# A nanobody against a BTB domain-containing protein from Deefgea

The starting design was a 113-residue nanobody with no reliably predicted position on its target, a BTB domain-containing protein from Deefgea. All structures and binding effects here came from computation, and none was measured.

Target sequence: MAEIKLKRTTWRGAILLEGTEPLMVKVSQASENQLELTSPNALPLDVVMRFYLDVLDASRKNHEYIPMKVKVAESVLVASAHVFRSKLKITQIDEKPLAMLKTALDALN

Starting nanobody: DVQLVESGGGLVQPGGSLRLSCAASESIFRSGYLAWYRQGPGEQRELVAVISSSRDPDYADSVKGRFTISRDNAKNMVYLLMSNLRPEDTAVYYCNRLFGGPWGQGTQVTVSS

Backbone model:
Amino acid sequence: MAEIKLKRTTWRGAILLEGTEPLMVKVSQASENQLELTSPNALPLDVVMRFYLDVLDASRKNHEYIPMKVKVAESVLVASAHVFRSKLKITQIDEKPLAMLKTALDALN
Amino acid sequence: DVQLVESGGGLVQPGGSLRLSCAASESIFRSGYLAWYRQGPGEQRELVAVISSSRDPDYADSVKGRFTISRDNAKNMVYLLMSNLRPEDTAVYYCNRLFGGPWGQGTQVTVSS
Repeated sequence: MAEIKLKRTTWRGAILLEGTEPLMVKVSQASENQLELTSPNALPLDVVMRFYLDVLDASRKNHEYIPMKVKVAESVLVASAHVFRSKLKITQIDEKPLAMLKTALDALN
Repeated sequence: DVQLVESGGGLVQPGGSLRLSCAASESIFRSGYLAWYRQGPGEQRELVAVISSSRDPDYADSVKGRFTISRDNAKNMVYLLMSNLRPEDTAVYYCNRLFGGPWGQGTQVTVSS
């Protein structure tokens, strides 16, 4: 039985909202169904958002985007670091993107 | 220097089609993260479509099923095929990397009877 664990990452991502430019974020931890990230601005709560996760491909030389839909479950201001830290649930991810995510997670320690 | 040249815009009736083109430098193409954006009158610039060398394209909900992004690696070109155009698609269209940079002049698309 495989155990799902949050792993530390240095990944980046882009949060997409309709009618605006993407918001660039840093992904500090990830699993198959959750992301923890930091952003310079507050994120909207309880809104399903499109998200692109920036990871290395299998060759470890090229960056790839993994598309998914996410929703902020909680968010807090980390005043000492002047950033917002948010926990997101992955609410929708297709089979190919999910396989790419699993591969990228397996490449982490 | 990074060079992005958009073309193919014009005036079209509702329900019509247009194909936009973007000539991109080799360095942009090697990033693998190419996108089309648009900015309507009085609006903020918004992401329309994304494509990378290693995955299926993705689209804003407002254009899914009507727009198709594609790329030609031999020519360093990115395209946006727009079908079933609506007045709300009227905008200046820009190409760029997903994580942006300097913007080109864009190409105007006007959907009007």

Residues are numbered sequentially along each chain, without an antibody scheme. Every mutation was in the nanobody and was compared with the baseline, the best design so far.

## CDR1 and CDR3

Round 1, p.Tyr33His + p.Leu98Ile, scored above the starting design and became the baseline. A defined pose emerged, with His33 in CDR1 against target Tyr52 and Tyr65, and Ile98 in CDR3 against target Tyr52. Both tyrosines lie in strands, and their rings offer broad surfaces for packing. Neither mutation could be credited alone.

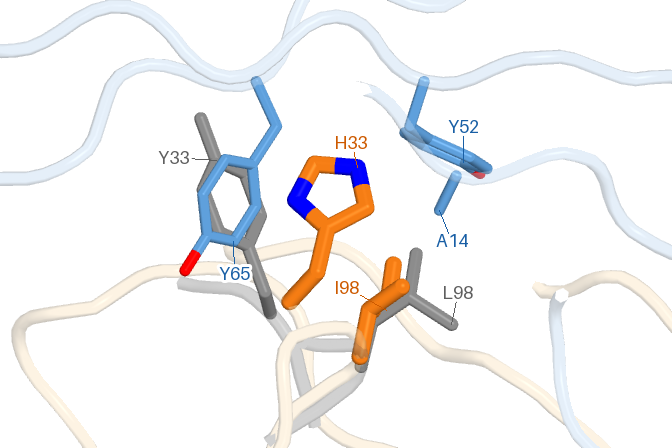
The p.Tyr33His + p.Leu98Ile site near target Tyr52 and Tyr65, with the old binder overlaid on the new pose, old side chains gray, new ones orange and target residues blue. Throughout, dashed lines are the polar contacts of just the one model drawn; only those that persist from model to model count as bonds in the text.

In round 2, p.His33Phe + p.Phe99Met brought a predicted loss. Besides His33 on the tyrosines, the baseline had Phe99 of CDR3 spread across target Arg12, Gly13, Ala14, Met24, Asp54 and Tyr65. The variant had no dependable pose. Flexible methionine may have replaced that flat ring poorly, though Phe33 could also have been responsible.

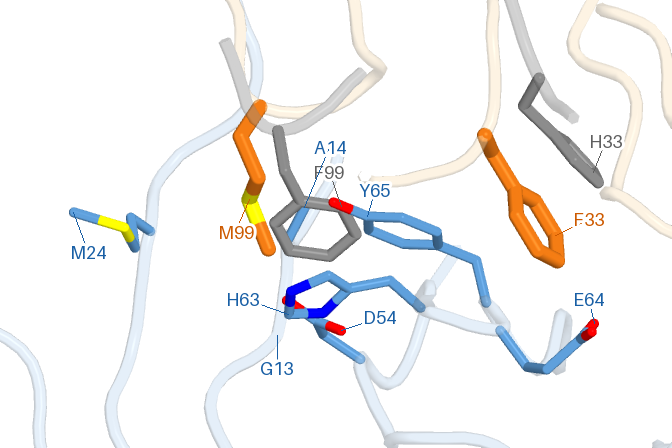
The p.His33Phe + p.Phe99Met site, with target Ala14, Met24 and Tyr65 among the residues drawn.

Round 3 tested p.Ile98Asn alone, which scored below the baseline. Ile98 had rested on target Tyr52, and with the polar amide the pose became uncertain. In this background, the nonpolar contact apparently helped hold the nanobody in place.

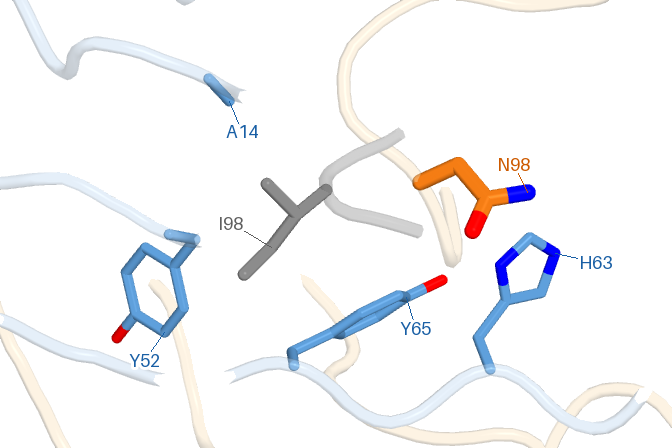
The p.Ile98Asn variant overlaid on the earlier pose, beside target Tyr52, His63 and Tyr65.

## CDR2 and the neighbouring loops

Round 4, p.Ser31His + p.Asp58Arg, was expected to reduce affinity greatly. Ser31 in CDR1 had only grazed target His63 and Tyr65, whereas Asp58 in CDR2 formed a salt bridge with target Arg50. No convincing pose remained. Setting one arginine opposite another was the likelier cause, though it was not tested separately.

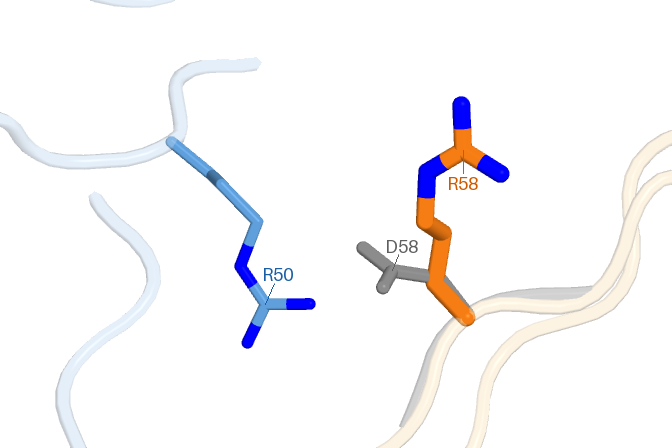
The p.Asp58Arg mutation overlaid on the earlier pose, facing target Arg50.

With p.Phe99Glu, round 5 gave a predicted loss. The ring's contacts, including target Ala14, Met24 and Tyr65, gave way to an unresolved placement. Burying a carboxylate on this largely nonpolar patch, close to target Asp54, would probably have been costly.

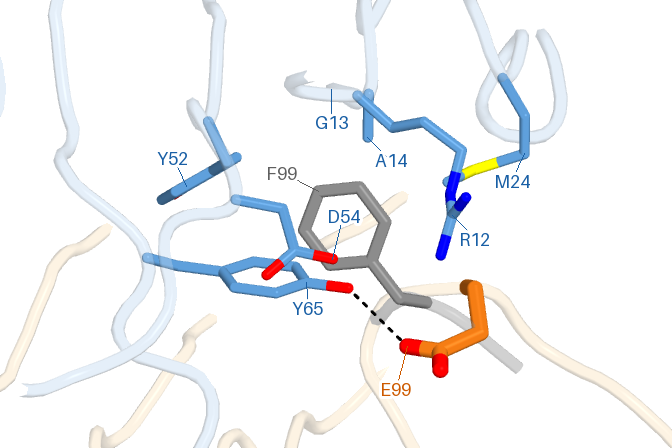
The p.Phe99Glu site, surrounded by target Arg12, Ala14, Met24, Asp54 and Tyr65.

The round 6 pair, p.Asp58Ala + p.Ile98Val, scored far below the baseline. Alanine could not form the salt bridge to target Arg50, and valine shortened the side chain that had reached target Tyr52. Either change could have left the pose undefined.

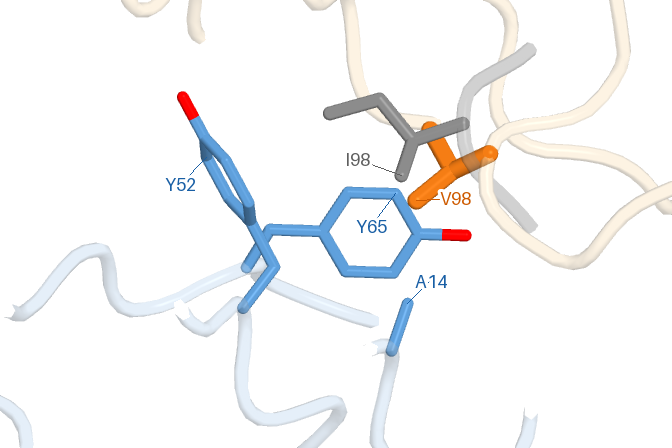
The p.Ile98Val site near target Ala14, Tyr52 and Tyr65.

Round 7 made p.Asp58Asn alone, for a large predicted loss. Asparagine has nearly the shape of aspartate but no charge, and the nanobody no longer had a reliable placement. This was the clearest evidence that the charge pairing with target Arg50 mattered.

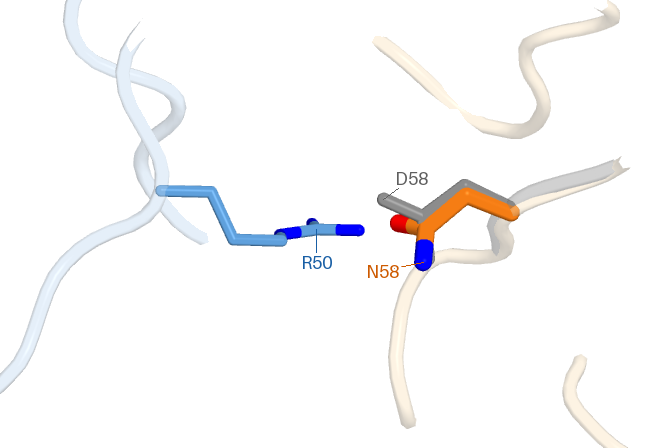
The p.Asp58Asn variant overlaid on the earlier pose, next to target Arg50.

## The target tyrosines and their surroundings

In round 8, p.His33Leu scored far above the baseline and replaced it. Leu33 touched the same target residues as histidine, Tyr52 and Tyr65, but contacts changed elsewhere. Framework residues Tyr37, Gln44 and Asp61 gained packing on target loop residues Glu21, Thr20 and Glu18, respectively. Binder Glu46 lost an unfavorable approach to target Glu18, and Ile98 came off target Tyr52. Nonpolar leucine may have fitted the rings better, letting the framework settle against the loop.

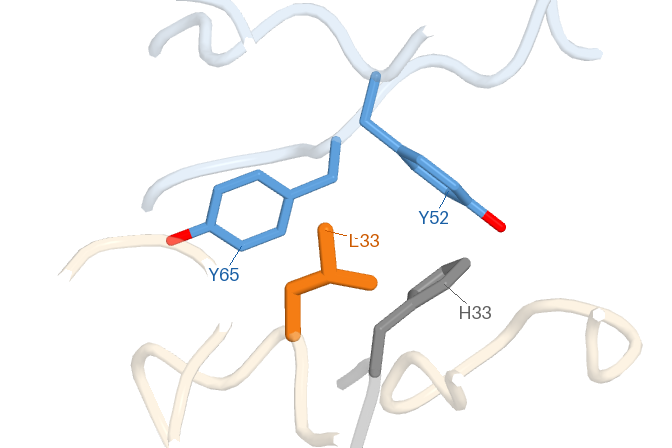
The p.His33Leu site against target Tyr52 and Tyr65.

Round 9, p.Ser54Asp + p.Ile98Asn, scored about level with the baseline and was not kept. Position 54 in CDR2 went from no stable contact to brushing target Lys96. Ile98 had only skimmed target Ala14, Pro22 and Met24, while Asn98 packed on target His63 and Tyr65 and made a backbone hydrogen bond to the latter. Binder Asp58 gained a hydrogen bond to target Tyr52, and Phe99 traded target Arg12, Gly13 and Asp54 for Leu16 and Pro22. These exchanges may have cancelled out.

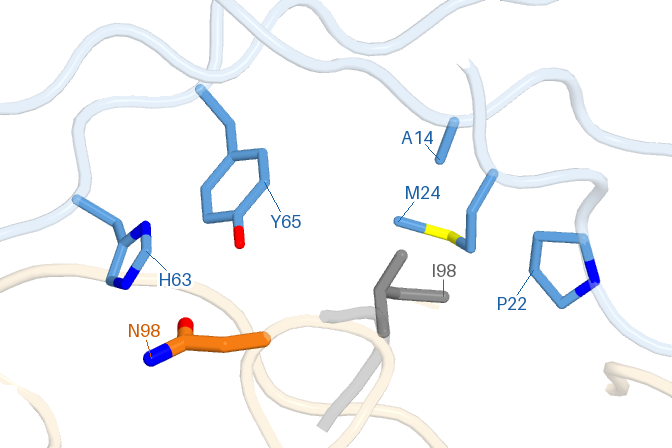
The p.Ile98Asn site, with target Ala14, Pro22, Met24, His63 and Tyr65.

For round 10, p.Val50Phe + p.Asp58Gln produced a large predicted loss. Val50 in CDR2 had packed on target Tyr52, where phenylalanine may have been too bulky, and neutral glutamine could not keep the salt bridge to target Arg50. The pose became uncertain, as in round 7, so Phe50 could not be judged separately.

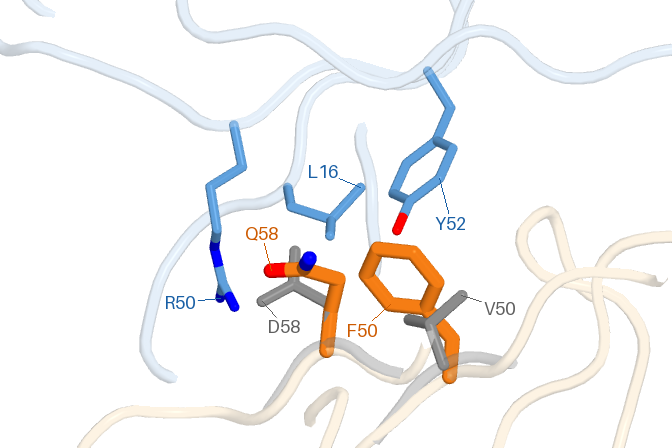
The p.Val50Phe + p.Asp58Gln variant overlaid on the earlier pose, near target Leu16, Arg50 and Tyr52.

Round 11, p.Pro57Ile + p.Ile98Asn, was expected to enhance affinity and became the baseline. Pro57 in CDR2 had lacked a steady contact, and Ile57 lightly touched target Tyr52. Asn98 again exchanged isoleucine's glancing contacts for target His63 and Tyr65, including the backbone hydrogen bond. Binder Asp56 reached target Pro67, while Asp58 added packing on target Leu16 and a hydrogen bond to Tyr52. Some packing by binder Gln44 and Phe99 was lost.

Removing proline may have let CDR2 adjust, though that mutation was never isolated. Asn98 had now appeared in a predicted loss, a tie and a gain, so its value seemed to depend on the surrounding residues.

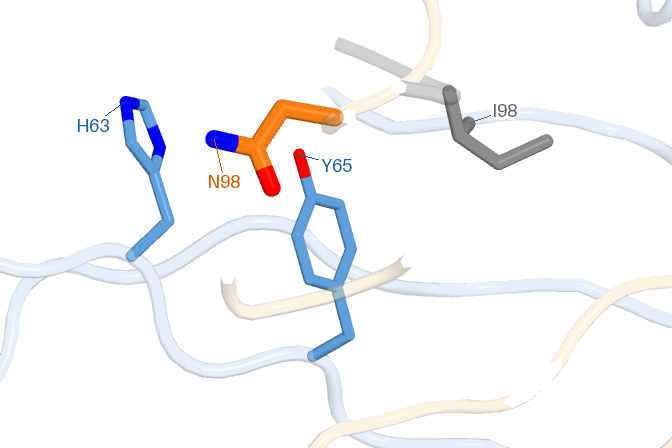
The p.Ile98Asn site by target His63 and Tyr65, with the old binder overlaid on the new pose.

## CDR3 and the flanks of the interface

The round 12 mutations, p.Asp56Leu + p.Asn98His, scored far below the baseline. Leu56 extended aspartate's contact with target Pro67 to Lys96, Pro97 and Met100, and binder Ser53 and Ser54 gained hydrogen bonds to target Glu64. However, His98 only grazed target Tyr65, without asparagine's backbone hydrogen bond. Binder Leu33 also left target Tyr52, and Tyr37 and Glu46 lost packing on target Glu21 and Thr20. New contacts at the edge apparently did not repay those lost from the established interface.

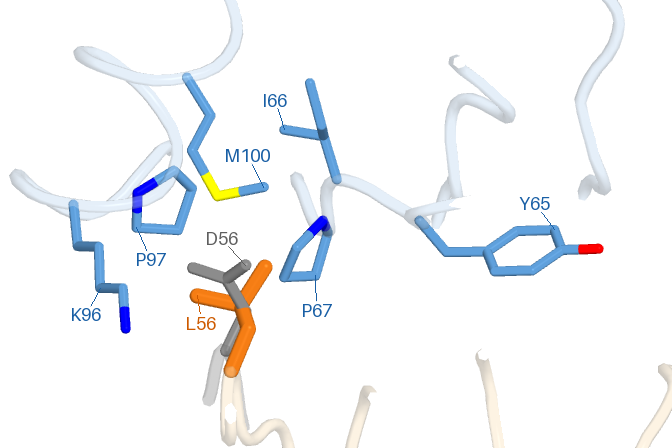
The p.Asp56Leu site near target Pro67, Lys96, Pro97 and Met100, with the old binder overlaid on the new pose.

A large predicted loss followed p.Leu33Pro + p.Phe99Tyr in round 13. Leu33 had covered the two target tyrosines, and Phe99 had lain among target Ala14, Leu16, Pro22, Met24, Tyr52 and Tyr65. The variant could not be placed reliably. Proline could have distorted the backbone, and tyrosine's hydroxyl may have fitted poorly in that hydrophobic patch.

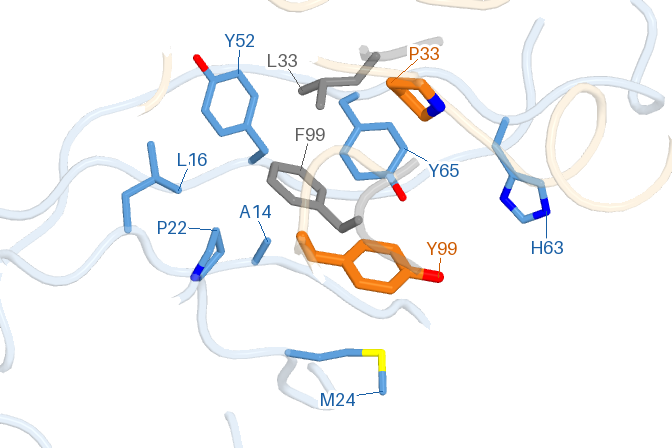
The p.Leu33Pro + p.Phe99Tyr site, with target Ala14, Leu16, Pro22, Met24, Tyr52 and Tyr65.

Round 14 combined p.Asn98Tyr + p.Phe99Tyr and was expected to reduce affinity sharply. A large ring replaced the small amide beside target His63 and Tyr65, the hydroxyl returned at position 99, and no clear pose survived. Sharing Tyr99 with round 13 made that residue suspect without proving it responsible.

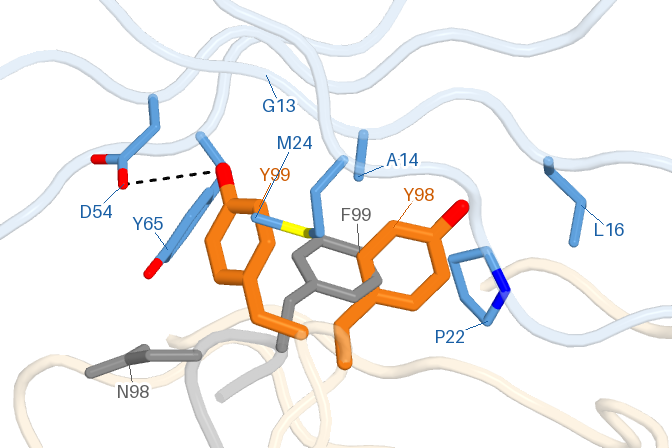
The p.Asn98Tyr + p.Phe99Tyr site near target Ala14, Leu16, Pro22, Met24 and Tyr65.

In round 15, p.Asp58Ile + p.Asn98Phe scored far below the baseline. The pose shifted, and Ile58 packed on target Leu16 and Pro22, without the salt bridge to Arg50 or hydrogen bond to Tyr52. Phe98 lay on target Ala14, Pro22 and Met24 instead of His63 and Tyr65. Binder Arg45 lost its backbone hydrogen bond with target Glu21, and binder Arg97 approached the like-charged target Arg12. Hydrophobic packing seemed a poor substitute for polar contacts that had set the orientation.

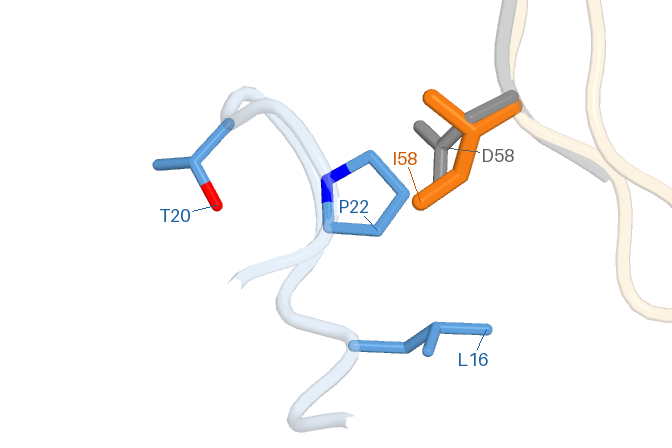
The p.Asp58Ile site near target Leu16, Thr20 and Pro22, with the old binder overlaid on the new pose.

Round 16, p.Asp58Glu + p.Phe99Leu, gave a large predicted loss. Glu58 kept the salt bridge to target Arg50 but not the hydrogen bond to target Tyr52, which binder Asp56 now made. Leu99 retained only target Ala14 and Met24 from phenylalanine's broad footprint. Despite a new hydrogen bond from Asn98 to target Tyr65, the smaller hydrophobe, the longer acid or both apparently fitted less well.

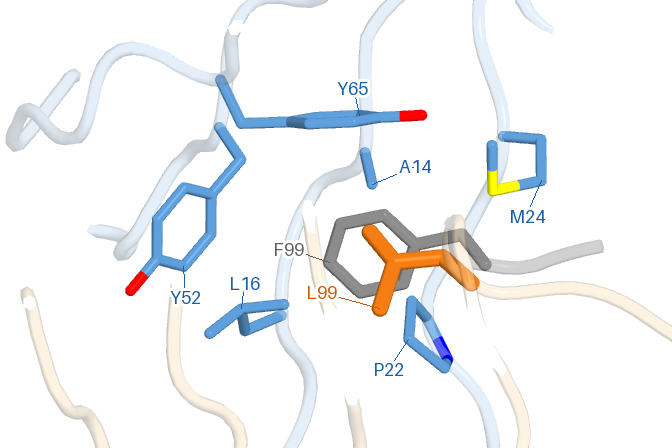
The p.Phe99Leu site among target Ala14, Leu16, Pro22, Met24, Tyr52 and Tyr65.

## The whole interface

The best design came from round 11 and carried p.Tyr33Leu + p.Pro57Ile + p.Leu98Asn relative to the start. It scored far above the starting design and had a confidently predicted interface.

Final nanobody: DVQLVESGGGLVQPGGSLRLSCAASESIFRSGLLAWYRQGPGEQRELVAVISSSRDIDYADSVKGRFTISRDNAKNMVYLLMSNLRPEDTAVYYCNRNFGGPWGQGTQVTVSS

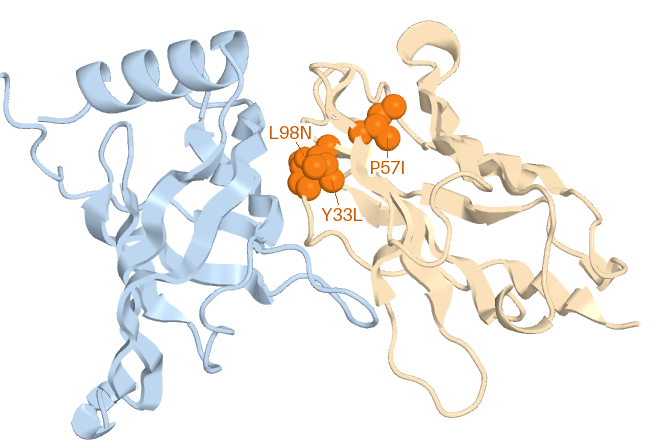
The final complex, with the target pale blue, the binder pale orange and side chains that differ from the start as orange spheres.

The predictions favored nonpolar packing on target Tyr52 and Tyr65, with leucine at binder position 33 and valine retained at 50. They favored phenylalanine at 99, covering the patch around target Ala14, Leu16, Pro22 and Met24. Position 58 called for a short, negatively charged aspartate that reached both target Arg50 and Tyr52. With Leu33 and Ile57 present, a small polar asparagine at 98 suited target His63 and Tyr65. The framework also contributed, with binder Arg45 and Leu47 making backbone hydrogen bonds to target Glu21 and Thr20, and Arg45 adding a salt bridge to Glu21.

The predictions argued against removing or reversing the charge at 58, replacing Phe99, putting a ring at 98, or gaining peripheral contacts at the expense of central ones. Apart from Asn58 and Glu99, those warnings rested on paired mutations and were less certain.